The target is a DUF3630 family protein from Alteromonadaceae. Its binding site consists mostly of loops and strands, where acidic side chains lie among tryptophans and leucines.

Target sequence: MQNLTKEDIQQHAVVNEQSVEIRVALPLTPLKTQQWAEKFCGLFDFKLSETDWGADRFQAVITANKGDTDLQCMLCIEWLCEAIWLEPIGTQQSPSIILNYLIQQ

The binder is an antibody Fv with this starting sequence: VH: EVQLVQSGAEVKKPGSSVKVSCKASGGSFDSSAFSWVRQAPGQGLEWMGAIVLFFGSAFYAQKFQGRVTITADESTSTAYMELSSLRSEDTAVYYCARRIEGLSKLSYWGQGTLVTVSS VL: NFMLTQPHSVSESPGKTVTISCTRSSGKITKSRIQWYQQRPGSAPTTVIYEDDKRPSGVPDRFSGSIDSSSNSASLTISGLKTEDEADYYCQSYPRGRKAVIFGGGTKLTVL

Predicted starting complex, target first:
Amino acid sequence: MQNLTKEDIQQHAVVNEQSVEIRVALPLTPLKTQQWAEKFCGLFDFKLSETDWGADRFQAVITANKGDTDLQCMLCIEWLCEAIWLEPIGTQQSPSIILNYLIQQ
Amino acid sequence: EVQLVQSGAEVKKPGSSVKVSCKASGGSFDSSAFSWVRQAPGQGLEWMGAIVLFFGSAFYAQKFQGRVTITADESTSTAYMELSSLRSEDTAVYYCARRIEGLSKLSYWGQGTLVTVSS
Amino acid sequence: NFMLTQPHSVSESPGKTVTISCTRSSGKITKSRIQWYQQRPGSAPTTVIYEDDKRPSGVPDRFSGSIDSSSNSASLTISGLKTEDEADYYCQSYPRGRKAVIFGGGTKLTVL
């Protein structure tokens, strides 16, 4: 498992219908998942909040309030399907807005 | 290097239960997810359920909810599937399939276990 | 959940190219990644394509996978057909949020 880098995220982030998928290796434990989420948020200047755990899913609200950017999305990790993705929160946001934000950092 | 060896064929009566084992070698057992998939004679693959070992969570196809239990024993590197209230239509080859983190979504399959349910 | 529909059988001559389709009944084919498995008679399935278009080590490059958003389908293409390619082929999806693994019905490939 490689260390998480901004470049890896930017290279492997793609819009997939209603979300931005991040196609990198998943964290393997609850502790590593929390660390992954904190590192990801640090790399892209998100604030992490409202974490929640299901039986096969981690999710958290992440926000960016930087310059003219006011972005809110749900960070989701699901192990059965091996997916990490960001979903827009609210009707005025889109996956393209999220992806552009990630690419520009 | 990754190998899955399943328990041997079984003949069961209707109404009984069967527990199939799947012993894993190669890779870390804790970083795996195991699925159980069956195949009735002349039919396609049917997913029954899975266990995600690093969180201890088991998930079942709706068709099998209440009849199937999927477990794992880290000390023996073995996954198990137990199917109860057997019927003749449960006659099938039962496969375990494993994914190992770091190898993306590749699946490794056991050799299959024939379970025959007959009166 | 949704279904993945495959043709029941396909056939083609050695040296030719065959394409096996896998159509998703509801929701977008792009919402989950598609795997393809080969199963010879009496054997366990083996992976020939994962994540839509990637080949595991040891799978010949004459096997390829693709996605067609307009027909909402995935395809397995086998070029330069060999008699050893005669097998059943299954597509499979890991849909997000469904807590399920979905298999297609299977396609019997005959190499004449």

Binder residues are marked HC for the heavy chain or LC for the light chain, and are numbered sequentially along each chain. On the target, the site includes the loop carrying W79, L80 and C81, flanked by E78 and E82, together with the stretches around E17, L28 and D56.

All structures and changes in binding described here are computed predictions, with no measurement behind them. Each variant is compared with the template, meaning the best design so far.

## HC F59D

Problem: HC F59, in CDR-H2, rests against target A55 and D56. What happens if it becomes aspartate?

Solution: HC F59D is inferior by the score and is set aside. The variant cannot be placed reliably on the target, so its contacts are unknown. It probably suffers both from losing the ring's packing surface and from bringing a negative charge near target D56.

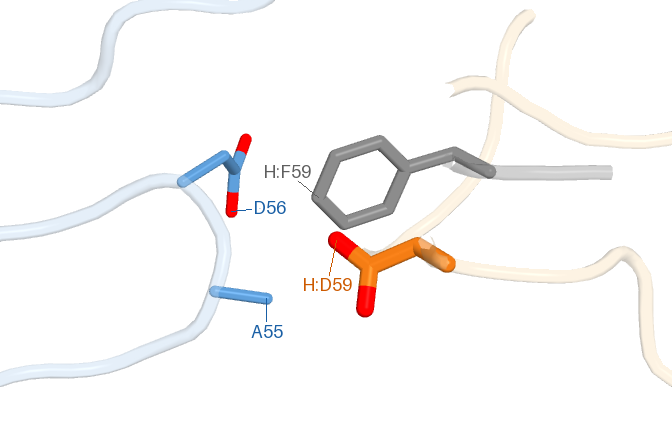
HC F59D beside target A55 and D56, with the old side chain in gray, the new one in orange and target residues in blue. The close-ups each come from a single predicted structure, whose polar contacts are dashed; the description keeps to bonds found in a majority of the models.

## HC S57G + HC R99S

Problem: How does the design respond when two side chains shrink at once, HC S57 in CDR-H2 to glycine and HC R99 in CDR-H3 to serine?

Solution: By the score, HC S57G + HC R99S is far inferior, and the template stands. In the template, HC S57 hydrogen-bonds to the backbone of target A55. HC R99 bonds to the backbone of target W79 and L80, and both packs against target E82 and forms a salt bridge with it. The variant has no trustworthy pose, and this pair alone cannot tell us which substitution does the damage.

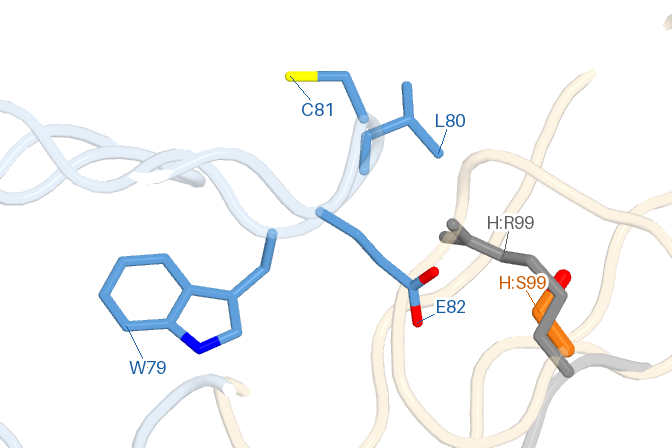
HC R99S with target W79, L80, C81 and E82, the variant overlaid on the template's pose.

## LC K31Y

Problem: LC K31, in CDR-L1, only grazes target N16 and E17. What does a tyrosine do here?

Solution: LC K31Y is about level with the template by the score and is not kept. The ring settles against target E17, while HC R99 loses its hydrogen bond to the backbone of target W79. These changes may offset each other, or both may matter little.

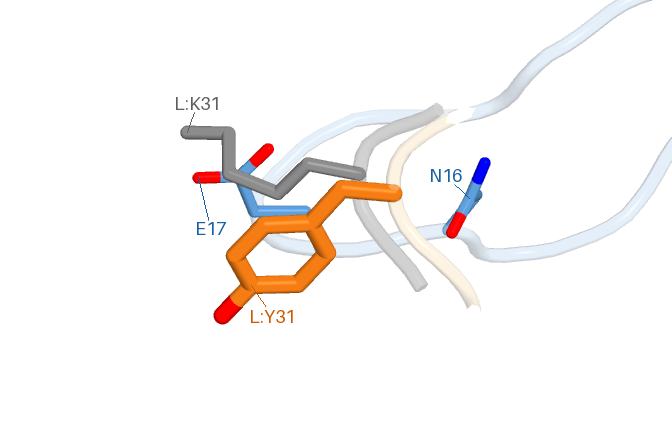
LC K31Y beside target N16 and E17.

## HC R99H

Problem: Histidine, like arginine, can donate hydrogen bonds. How does it fare in place of HC R99?

Solution: HC R99H proves inferior by the score, so arginine stays. No dependable model of the complex emerges. Histidine is shorter and mostly uncharged at neutral pH, so it is probably a poorer partner for target E82 and the nearby backbone.

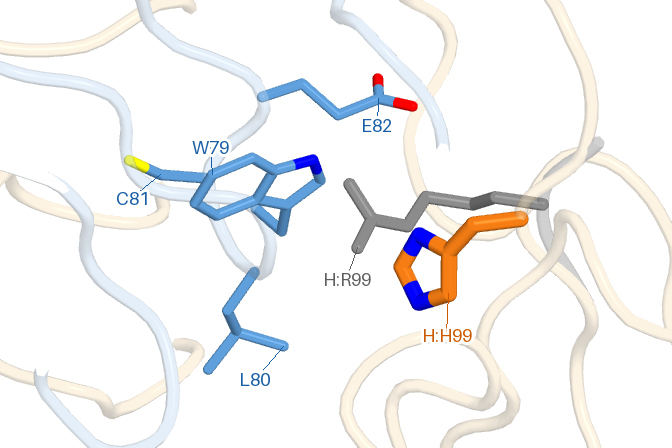
HC R99H overlaid on the template's pose, with target W79, L80, C81 and E82.

## HC R99N

Problem: What about the amide of asparagine at HC 99?

Solution: The score rates HC R99N inferior, and it is dropped. Its placement on the target is uncertain. An amide can hydrogen-bond to backbone, but asparagine lacks the reach and charge that arginine brings to target E82, which suggests that polarity alone is insufficient.

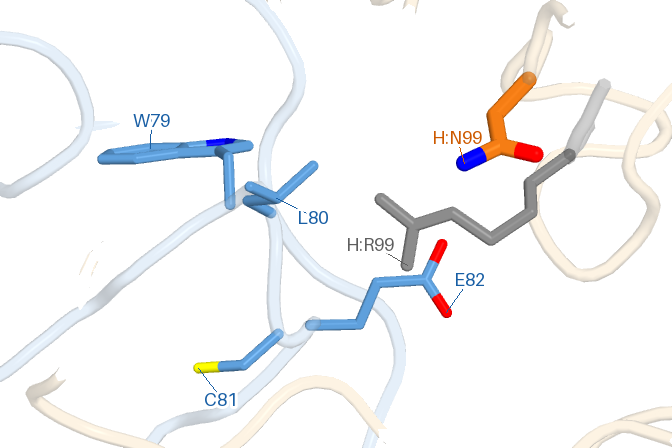
HC R99N near target W79, L80, C81 and E82.

## LC R96H

Problem: The light chain has its own interface arginine, LC R96 in CDR-L3. What follows if it becomes histidine?

Solution: LC R96H is inferior by the score, leaving the template unchanged. The arginine does two jobs: it lies against target C81, A83 and W85, and it makes a hydrogen bond to target S19 and a salt bridge to target E21. With no reliable pose for the variant, we can only infer that a short, mostly neutral ring cannot do both.

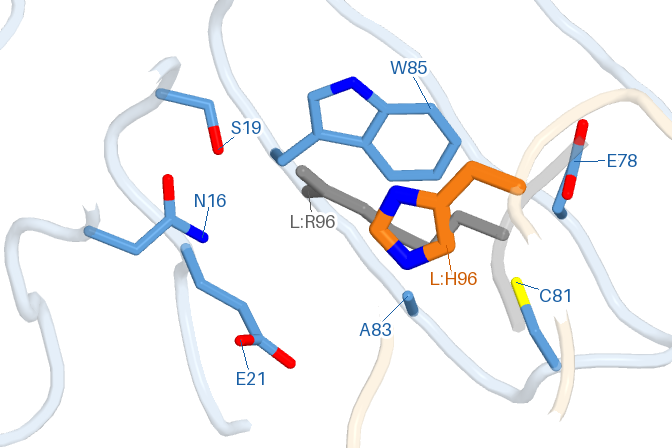
LC R96H among target N16, S19, E21, E78, C81, A83 and W85.

## HC R99K

Problem: Lysine keeps a positive charge but ends in a single amino group. How does it compare with HC R99?

Solution: HC R99K scores about the same as the template, which keeps its arginine. Lysine still packs against target E82, although the model shows neither the backbone hydrogen bonds nor the salt bridge. Given the results for histidine and asparagine, a long, positive side chain near this glutamate seems to matter more than any particular bond.

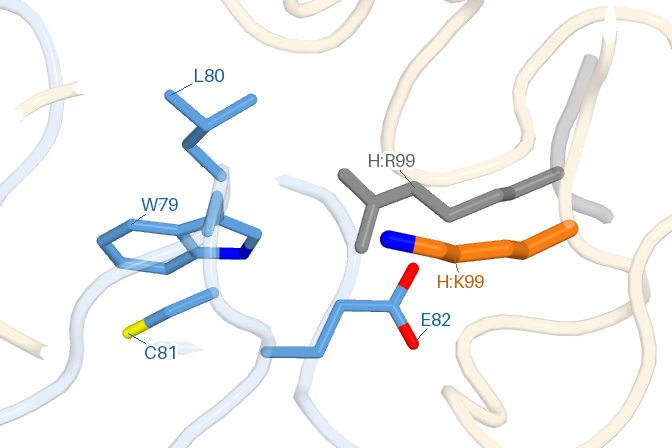
HC R99K with target W79, L80, C81 and E82.

## LC R96F

Problem: LC R96 has nonpolar neighbors, including target W85. How does phenylalanine fare among them?

Solution: LC R96F comes out inferior by the score and is discarded. The prediction leaves its contacts unresolved. A phenyl ring could in principle pack here, but it cannot hydrogen-bond to target S19 or pair with target E21. As with histidine, the likely shortfall is in reach and charge.

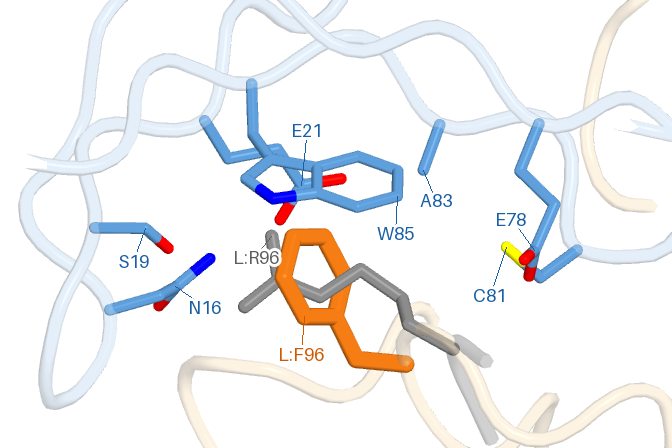
LC R96F among target N16, S19, E21, E78, C81, A83 and W85.

## HC R99S

Problem: What does serine at HC 99 do when HC S57 is left in place?

Solution: On its own, HC R99S is far inferior by the score and is rejected. There is no convincing pose, but serine is the shortest replacement tried here and presumably falls well short of target E82. This substitution is enough to account for the earlier pair's large loss, while the effect of HC S57G alone remains unknown.

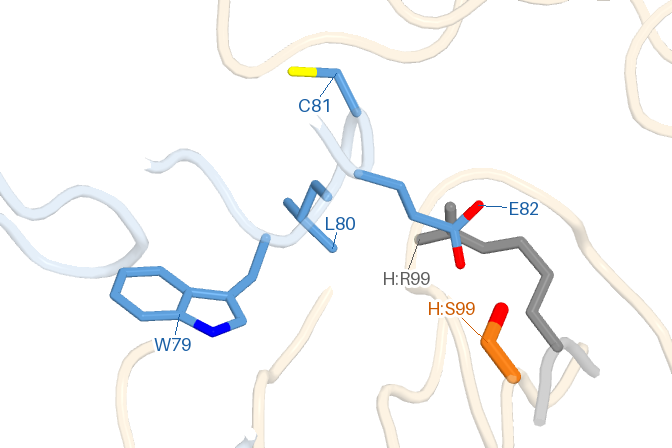
HC R99S beside target W79, L80, C81 and E82.

## LC T30I

Problem: LC T30, in CDR-L1, hydrogen-bonds to target N16 through its own backbone. Does a change to isoleucine matter?

Solution: LC T30I leaves the score essentially unchanged and is not carried forward. The hydrogen bond disappears, and isoleucine only brushes target N16. Elsewhere, HC F59 trades contact with target A55 for target L80. The bond to N16 appears dispensable, at least with this rearrangement.

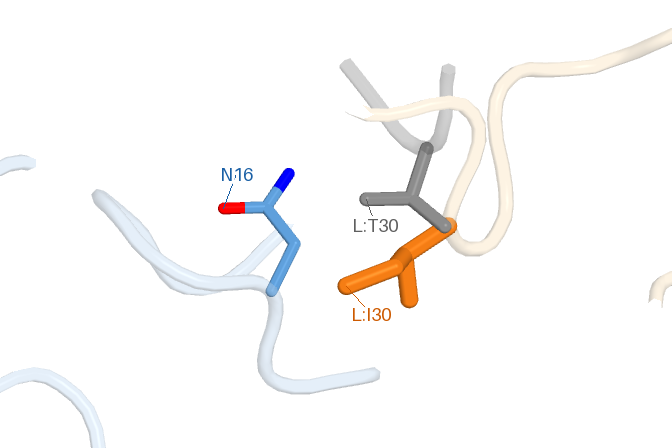
LC T30I next to target N16.

## LC K31R

Problem: What if LC K31 becomes arginine, with the same charge and more hydrogen-bond donors?

Solution: By the score, LC K31R is comparable to the template, which stays as it is. Lysine's glancing contacts with target N16 and E17 give way to a hydrogen bond to target Q18. A new bond need not bring a net gain, perhaps because its partners must give up bonds to water.

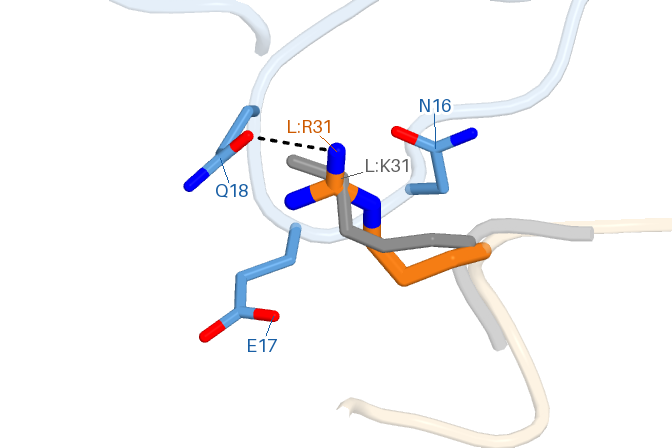
LC K31R with target N16, E17 and Q18.

## HC V52L + LC A100W

Problem: HC V52 in CDR-H2 packs against target L80, which LC A100 in CDR-L3 just reaches. What happens when they grow to leucine and tryptophan, respectively?

Solution: HC V52L + LC A100W is inferior by the score, and neither substitution is kept. Crowding around target L80 is a plausible cause. Without a secure pose or the single variants, however, we cannot assign the loss to either position.

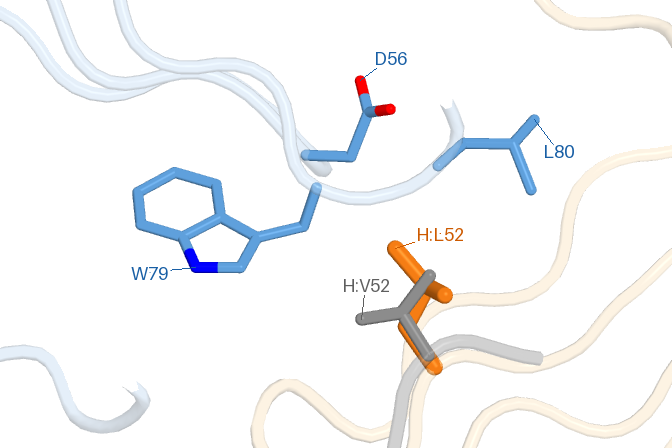
HC V52L near target D56, W79 and L80.

## LC K31L

Problem: How does LC 31 respond to leucine, which has neither a charge nor a polar group in its side chain?

Solution: LC K31L roughly ties with the template by the score and is not adopted. Leucine leans on target Q18, where lysine skims target N16 and E17. Aromatic, charged and aliphatic residues now fare alike here, suggesting a permissive position.

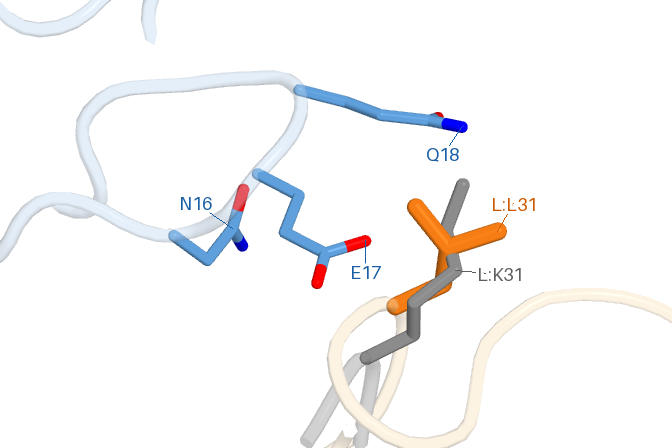
LC K31L with target N16, E17 and Q18.

## HC E101L

Problem: HC E101, in CDR-H3, makes only faint contact with target L28 and E82. What does leucine change?

Solution: HC E101L is superior by the score and becomes the template. Leucine is also only lightly engaged, with target L28, W79 and E82. HC F59 shifts from target A55 to L80, and HC R99 loses its bond to the target W79 backbone and its packing against E82. These contacts do not explain the gain. A reasonable inference is that removing a negative charge relieves repulsion from target E82.

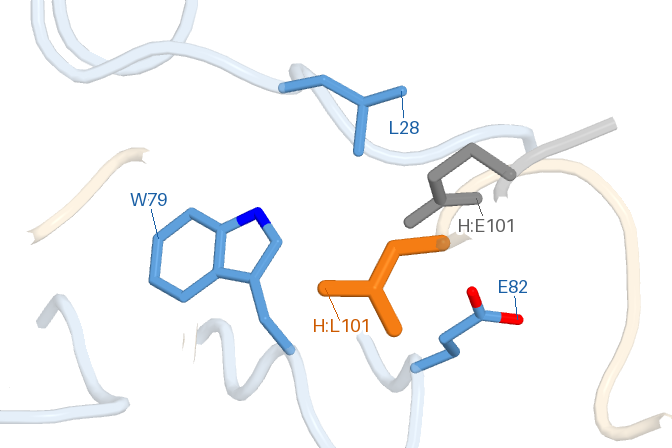
HC E101L with target L28, W79 and E82, the previous binder overlaid on the new pose.

## HC F55L + LC K31H

Problem: On this new template, what comes of changing HC F55 in CDR-H2 to leucine and LC K31 to histidine?

Solution: HC F55L + LC K31H is far superior by the score, and both substitutions join the template. At HC 55, phenylalanine contacts target P30, W53 and W79, whereas leucine keeps both tryptophans and exchanges P30 for D56. LC K31 has a salt bridge to target E17 in the outgoing template, and histidine retains only the packing against that residue.

Elsewhere, HC F59 regains target A55, and LC R96 now packs against target E17 and bonds to its backbone, while LC K28 loses contact with it. The smaller leucine may let the binder seat more closely. Earlier tolerance at LC 31 makes that reading tempting, but neither substitution is tested alone, so the credit belongs to the pair.

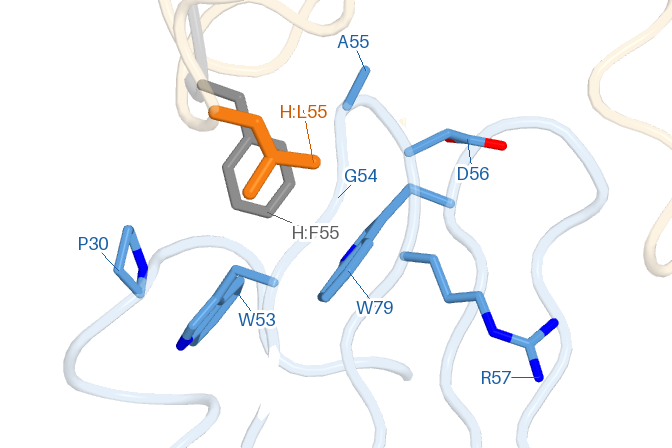
HC F55L among target P30, W53, G54, A55, D56, R57 and W79.

## LC K99S

Problem: LC K99, in CDR-L3, has no consistent contact with the target. What is the effect of serine here?

Solution: The score rates LC K99S superior, and it is carried forward. Serine hydrogen-bonds to target D56 and E78, packs against D56, and bonds to E78 through its backbone as well. HC V52 also gains contact with target W79. Lysine might look like the natural partner for two acids, but a short hydroxyl side chain apparently fits their geometry better.

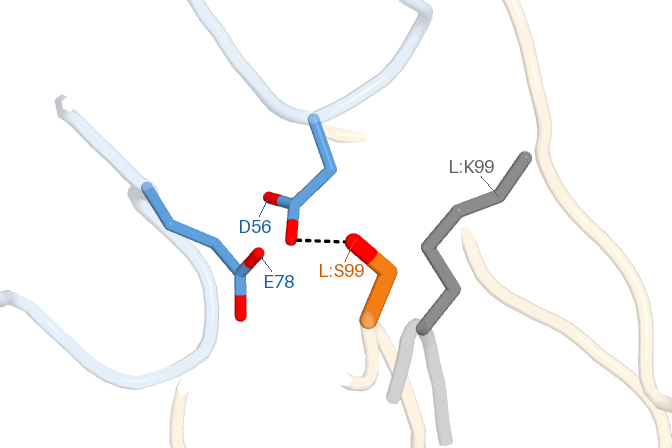
LC K99S beside target D56 and E78.

## LC H31S

Problem: LC 31 now carries histidine. How does serine compare?

Solution: LC H31S is about even by the score, so the template keeps histidine. Serine preserves the packing against target E17 and adds a hydrogen bond to it, while LC R96 stops packing there. The histidine ring itself therefore seems unnecessary in this background.

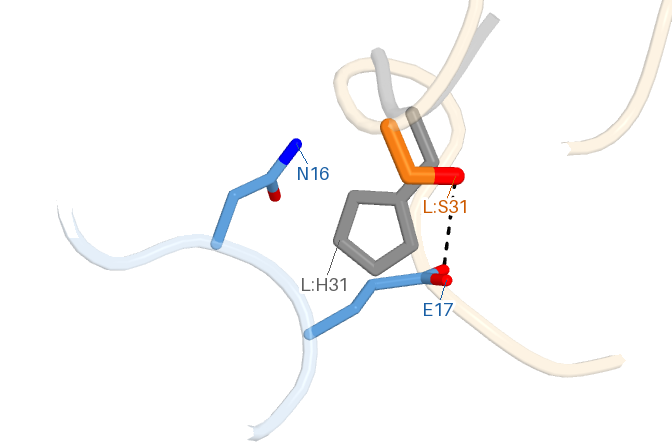
LC H31S beside target N16 and E17.

## The best design and what the target favors

The best design carries HC F55L + HC E101L + LC K31H + LC K99S. It is far superior to the start by the score, and its interface is predicted with confidence.

Final sequence: VH: EVQLVQSGAEVKKPGSSVKVSCKASGGSFDSSAFSWVRQAPGQGLEWMGAIVLFLGSAFYAQKFQGRVTITADESTSTAYMELSSLRSEDTAVYYCARRILGLSKLSYWGQGTLVTVSS VL: NFMLTQPHSVSESPGKTVTISCTRSSGKITHSRIQWYQQRPGSAPTTVIYEDDKRPSGVPDRFSGSIDSSSNSASLTISGLKTEDEADYYCQSYPRGRSAVIFGGGTKLTVL

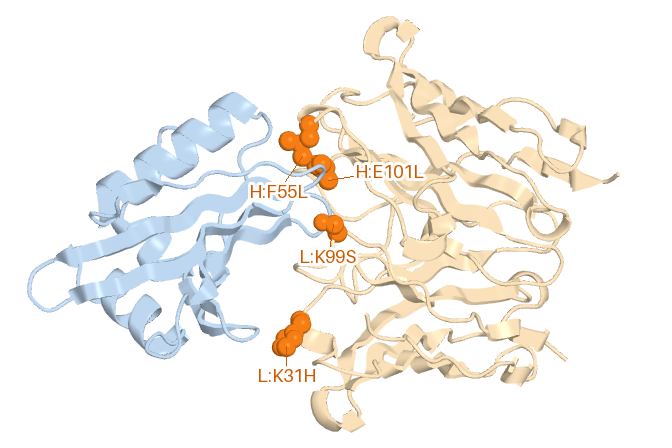
The whole final complex, with the target in pale blue, the binder in pale orange and side chains that differ from the start as orange spheres.

The predictions favor two long, positive anchors. HC 99 faces target E82 and accepts arginine or lysine, while histidine, asparagine and especially serine weaken predicted binding. LC 96 prefers arginine to either ring tried, probably because it can lie along target C81, A83 and W85 while reaching S19 and E21.

Around these anchors, the models favor nonpolar packing from CDR-H2: HC V52, F54 and L55 against target W79, and HC F59 against target A55, D56 and L80. The gain with HC L55 is seen only together with LC H31, at a position that accepts varied side chains. Leucine is preferred to glutamate at HC 101, and a small hydrogen-bonding serine suits LC 99, next to target D56 and E78.

For stronger predicted binding, avoid acidic side chains facing target D56 or E82, avoid enlarging HC 52 and LC 100 together around target L80, and keep both the length and the charge of the two anchors.